The target is a probable 2-phosphosulfolactate phosphatase from Gemmatimonadota.

Target sequence: MRLDVNFSPGEIVPAELAGRTAVIIDVLRASTSIVEALAAGAKAIYPVPSVEEALRLAHSLGRQSVLLAGERRRLPIEGFDLGNSPAEFSGERVAGKTLIMSTTNGTVVFGQAAAAERVLVAALGNLSAVVDELVRTEAEPVLLCSGRERQFALEDAICAGMLAGRLRAAGAGPWEMNDAALAAIALAERFGSPEDLFPITEAGRAIADVGLGDDLSFCAQLDRHQVVPIFQDRHIIAAPATL

Starting nanobody, numbered sequentially along the chain: EVQLLESGGGEVQPGGSLRLSCAASGFKFRSAIMSWYRQAPGKQREWVSTILSGYLTLYAESVKGRFTISRDNAKNTLYLQMSSLRAEDTAVYYCAARTFFGYYGGARDVNGVNYWGQGTLVTVKP

Structure prediction before any mutation:
């Protein structure tokens, strides 16, 4: 069985996605917020590339029937209902709602994953649920790190390494892994603690610098939820429950 | 200090049932991949069943349909419900935890297990 990691959007090779399950990772903060929103009962999430596209889609869907969420330069977009801090996506705010989410970094990899058979979203908060889904479906996953400004992001690599290590331990094996998968596993073991690591990464420091450092501890929590977000037809919904 | 303490073993007639328990401490149980292995006299330790941290269950073909693995993350306890027991099920049963995932071998390879329990003997009478 094949297990591959791509550390940044620039490493994605579309031919490698054919017949594969892609797993999108953007731990600080988009993937974590997506997981929280769906776990809290959001109906669907539309990731869009710009404020303009977000507003057009909100108009098309009915402004009162959707919530606008997102950030620019790590801060909430003025006039939007929610930012991108995961704690904002509570059941009181998002249950039964359709969300439109615009983040600077979060949409590039969704577009690149188009060749994949399935597209999942992973963070630390749903780590075990994603492992279970990939093992259950006998997937040959490609773990796609979103990066930061198209470059390597250590927090995404750590999440990919934690997924890859658990898949190897849980899967039927033997696994054929690319060098990035082997490296991601080693990084996850070496750093050990996302709670201690996130404040010192480039993305973590940038979030803390705008006064949102509490998001780092939130994003570092493992297995808060059992939800598996699936991206299909321009939107994200929770996978049907499986036991 | 990590501990895995099995209980529930004993003697049983063919066709009978037993429930094994494994009390865990000293690690994040809910994040661990938990398994049962067994070792019959004169044989290699073999994989029986695994339960993933998200509750997906996997079984060796020899026990499928007869054994049920489960976990209670609130009590840090792993279970194995065994039914329709046969003489060939006689073995020492071991609770196993994987908490470190750097091992390159397959998921069922005993060398990838981080922590073992002491074992509990199950004897199915002739």

All structures and outcomes here are computed rather than measured.

## Round 1: F101V

Problem: In the binder's CDR3, F101 rests against target G165, R166 and A169, while its backbone hydrogen-bonds to R168 and E189. Which way does predicted affinity move with F101V?

Solution: Sharply downward. The variant has no reliable binding pose, probably because valine is too short to cover the helical surface beneath the ring. The starting design remains the running best.

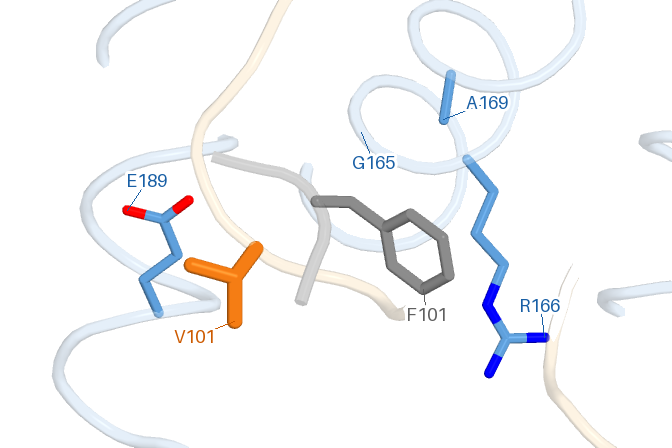
F101V is shown with the old side chain gray, the new one orange, and target G165, R166, A169 and E189 blue. In every panel, a dashed line is a polar contact in that particular model; the text counts only contacts that most of the models share.

## Round 2: Y55G

Problem: The binder's Y55, in CDR2, hydrogen-bonds through its backbone to target D132. Would the Y55G variant be expected to bind better or worse than the running best?

Solution: Better, and Y55G is carried forward. Glycine keeps the bond, although binder Y104 loses its packing against target L182. The ring at 55 seems dispensable, and glycine may let the turn form with less strain.

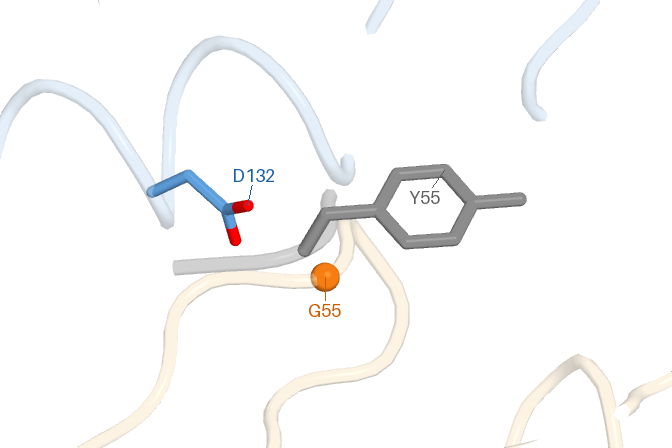
Y55G is shown with target D132.

## Round 3: G105I

Problem: The binder's G105, in CDR3, only grazes target R168. If I introduce G105I, does predicted binding go down?

Solution: Yes, steeply, so glycine stays. Isoleucine finds no lasting contact. Binder R98 gains packing against target A169, while binder A107 loses target G171. A branched side chain may distort the loop.

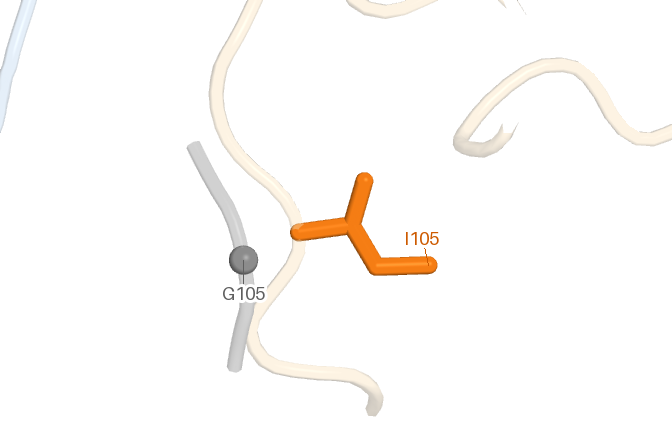
G105I is shown with no target residue near enough to draw.

## Round 4: F101W and Y104Q

Problem: Binder F101 covers target G165, R166 and A169 and bonds through its backbone to E189; binder Y104 brushes target R168. Does combining F101W with Y104Q improve complementarity?

Solution: No, predicted binding worsens greatly, and neither is kept. The binder shifts, placing W101 against target A188 and E189, and Q104 against target A169. Binder Y103 loses its bond to target R168, and binder A107 leaves target G171. Tryptophan may be too large for the original site, but neither substitution is tested alone.

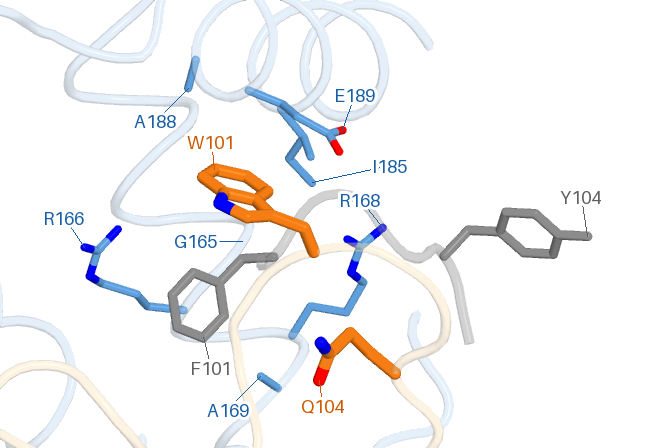
F101W and Y104Q appear with target G165, R166, R168, A169, I185, A188 and E189.

## Round 5: R98E and F101G

Problem: In the binder's CDR3, R98 lightly touches target A169, and F101 lies across target G165, R166 and A169. Do R98E and F101G together favour or disfavour binding?

Solution: They strongly disfavour predicted binding and are dropped. No dependable pose emerges. Given F101V, losing the ring could be explanation enough; the effect of the charge reversal is unresolved.

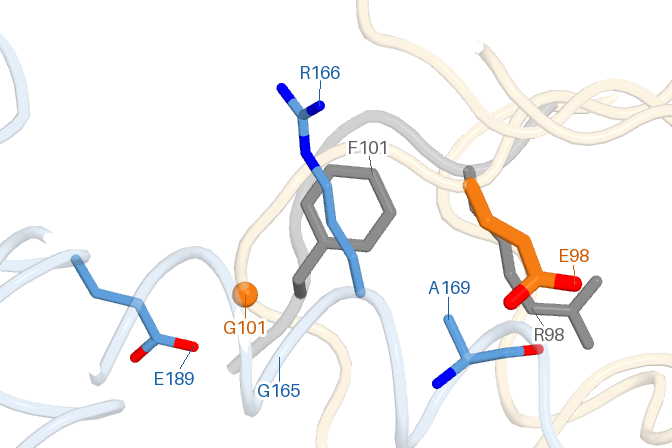
R98E and F101G appear with target G165, R166, A169 and E189.

## Round 6: S31G and G105S

Problem: Binder S31, in CDR1, skims target R166, as binder G105 does target R168. Is S31G with G105S favourable or unfavourable for binding?

Solution: Very unfavourable in the prediction, and the running best stands. The binder cannot be placed reliably. As with G105I, the loop may need glycine's flexibility, though S31G could contribute.

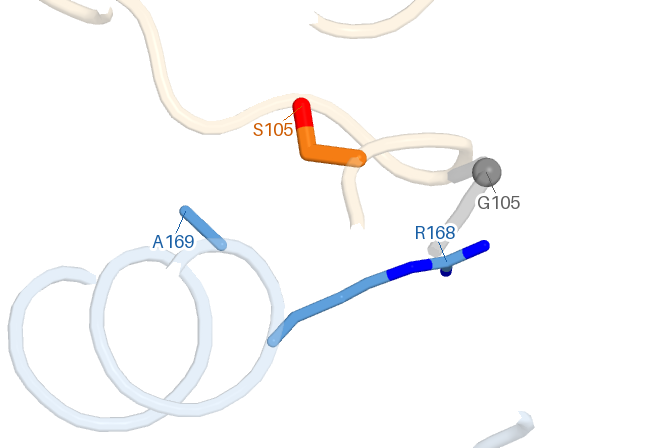
G105S is shown with target R168 and A169.

## Round 7: I33E and R108F

Problem: Binder I33, in CDR1, sits against target A169, while binder R108, in CDR3, has no consistent target contact. Which way does predicted affinity move with I33E and R108F?

Solution: Far downward, with no convincing pose, so both are discarded. Putting a charge against alanine's nonpolar surface is plausibly costly, but the two effects cannot be separated.

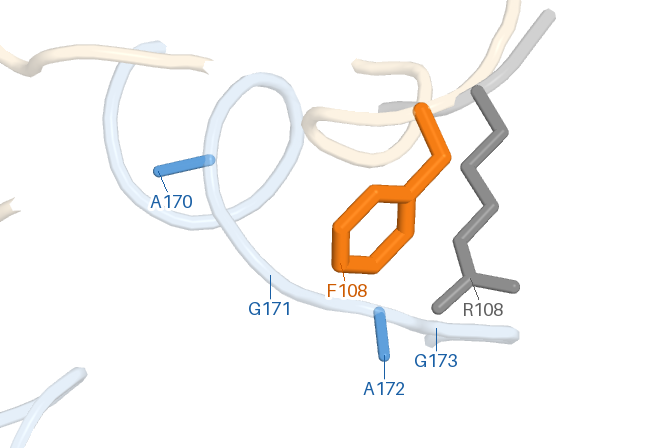
R108F is overlaid on the earlier design's pose, beside target A170, G171, A172 and G173.

## Round 8: Y104R

Problem: Binder Y104 makes only glancing contact with target R168. Would the Y104R variant be expected to bind better or worse than the running best?

Solution: Better, so Y104R joins Y55G. Arginine also only grazes target R168, so its own contacts do not explain the gain. Elsewhere, hydrogen bonds form from binder G54's backbone to target D132, from binder R98 to target A169's backbone, and between the backbones of binder A107 and target R168. Binder S53 loses its bond to target S128. The benefit may come indirectly, from how the loops settle.

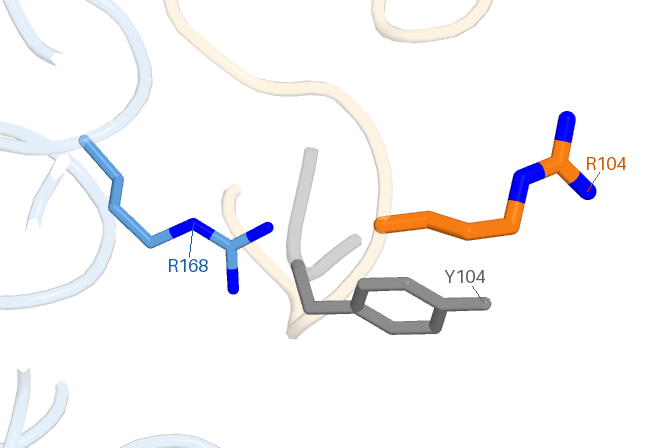
Y104R is shown with target R168.

## Round 9: Y103W

Problem: Binder Y103, in CDR3, leans on target L182 and hydrogen-bonds through its backbone to R168. If I introduce Y103W, does predicted binding go down?

Solution: No, it holds about steady, and tyrosine stays. Tryptophan keeps the bond and rests on target I185 instead. Binder S53 regains its bond to target S128, while binder F100 loses its packing against target E189. These exchanges may cancel out.

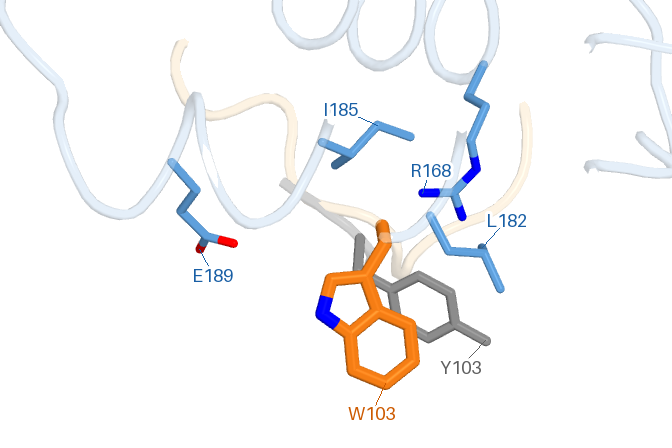
Y103W appears with target R168, L182, I185 and E189.

## Round 10: S53L and G106R

Problem: Binder S53, in CDR2, just reaches target S128 and D132; binder G106, in CDR3, brushes target R168. Does combining S53L with G106R improve complementarity?

Solution: Yes, predicted binding improves, and both enter the running best. Leucine lies against target R166, while the new arginine only skims target R168 and A169. Binder I33 gains packing against target A169, and binder A107 loses its backbone bond with target R168. Leucine may suit the hydrocarbon stretch of R166's side chain, but neither substitution can be credited alone.

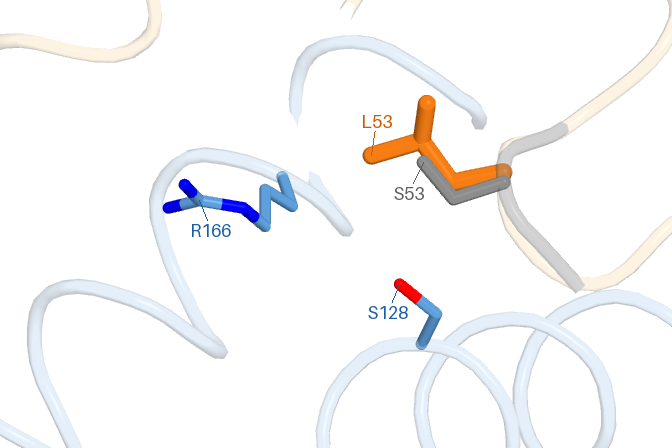
S53L is shown with target S128 and R166.

## Round 11: F100R and F101D

Problem: Binder F100 rests against target E189, and binder F101 against target G165, R166 and A169. Do F100R and F101D together favour or disfavour binding?

Solution: They heavily disfavour predicted binding and are dropped. Despite opposite charges nearby on the target, no trustworthy pose results. Possible salt bridges probably cannot repay the lost aromatic packing and the cost of stripping water from charged groups.

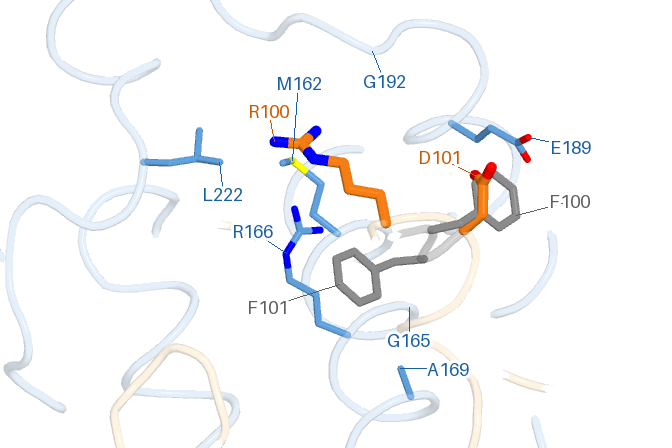
F100R and F101D are overlaid on the earlier design's pose, with target M162, G165, R166, A169, E189, G192 and L222.

## Round 12: L52Y

Problem: Binder L52, in CDR2, nestles among target D132, V135 and A170. Is L52Y favourable or unfavourable for binding?

Solution: It is predicted to be very unfavourable, so leucine stays. The binder's placement becomes uncertain. This spot, where two target helices meet, probably lacks room for a longer, rigid side chain with a polar tip.

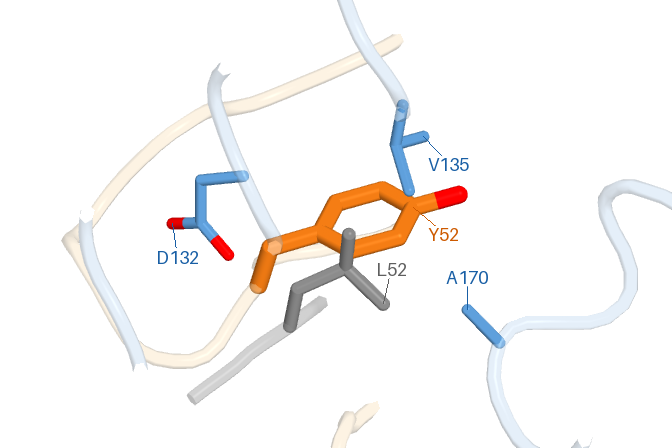
L52Y appears with target D132, V135 and A170.

## Round 13: F101L

Problem: Binder F101 still covers target G165, R166 and A169. Which way does predicted affinity move with F101L?

Solution: Steeply downward, and phenylalanine stays. Leucine only grazes target G165, R168 and I185. Binder L58, R98 and R108 also lose their packing against target V135, A169 and A172, respectively. Hydrophobicity alone seems insufficient: a flat ring probably fits best over the target's small glycine and alanine.

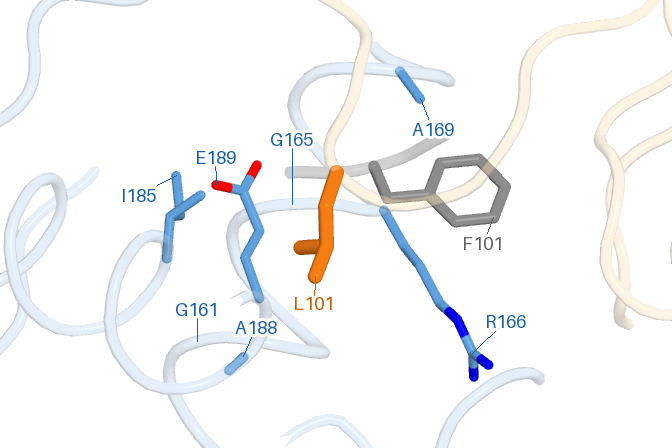
F101L appears with target G161, G165, R166, A169, I185, A188 and E189.

## Round 14: R98H and Y103F

Problem: Binder R98 lies against target A169, and binder Y103's backbone now hydrogen-bonds to target E189. Would the variant with R98H and Y103F be expected to bind better or worse than the running best?

Solution: About the same, so neither is adopted. Histidine keeps the contact with target A169. Phenylalanine meets target L182, I185 and A186, and its backbone bonds to R168. Binder G102, R106 and A107 gain hydrogen bonds with target E189, A172 and A169, respectively. The contacts do not explain why these additions bring no gain.

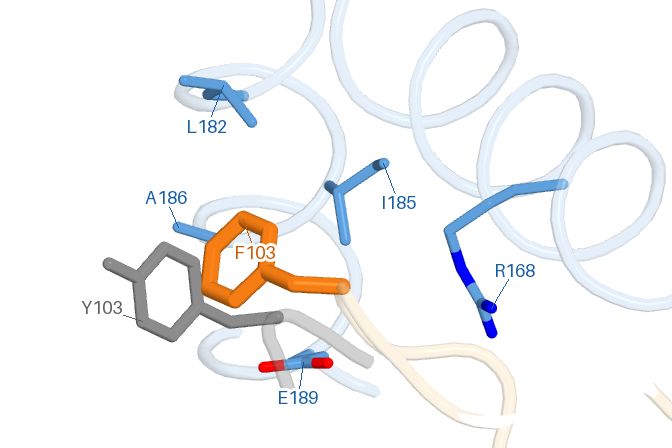
Y103F appears with target R168, L182, I185, A186 and E189.

## What the predictions favour

The best design carries S53L, Y55G, Y104R and G106R. Its interface is modelled with confidence, and it is predicted to bind far better than the start.

Final sequence: EVQLLESGGGEVQPGGSLRLSCAASGFKFRSAIMSWYRQAPGKQREWVSTILLGGLTLYAESVKGRFTISRDNAKNTLYLQMSSLRAEDTAVYYCAARTFFGYRGRARDVNGVNYWGQGTLVTVKP

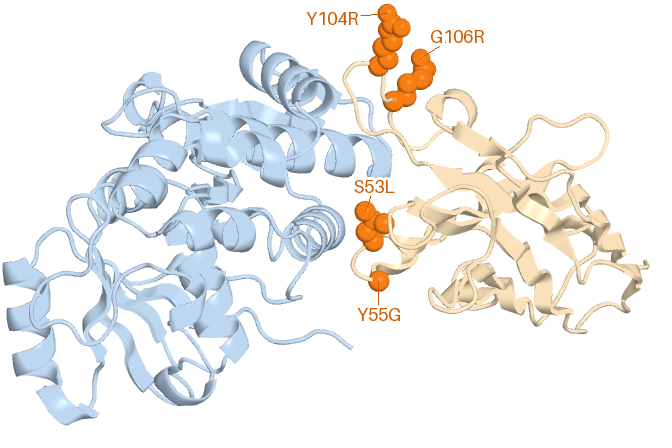
The final complex shows the target in pale blue and the binder in pale orange, with side chains that differ from the start as orange spheres.

The predictions favour closely fitted nonpolar side chains against the target's helices. The clearest preferences are phenylalanine at binder position 101, over target G165, R166 and A169, and leucine at 52, against target D132, V135 and A170. Binder I33, L53, L56, L58 and F100 extend this surface. Binder R98 rests on target A169, and binder R108 engages the target from A170 to A172.

Backbone hydrogen bonds complete the interface, from binder positions 54 to 56 to target D132, and from CDR3 to target R168 and E189. In these loops, the predictions favour glycine at 55 and 105 and arginine over tyrosine at 104, while 103 appears to accept different aromatic rings. They argue against shrinking the side chain at 101, placing tyrosine at 52 or adding bulk at 105. On the weaker evidence of paired substitutions, they also discourage tryptophan at 101 and charges at 33, 100 and 101.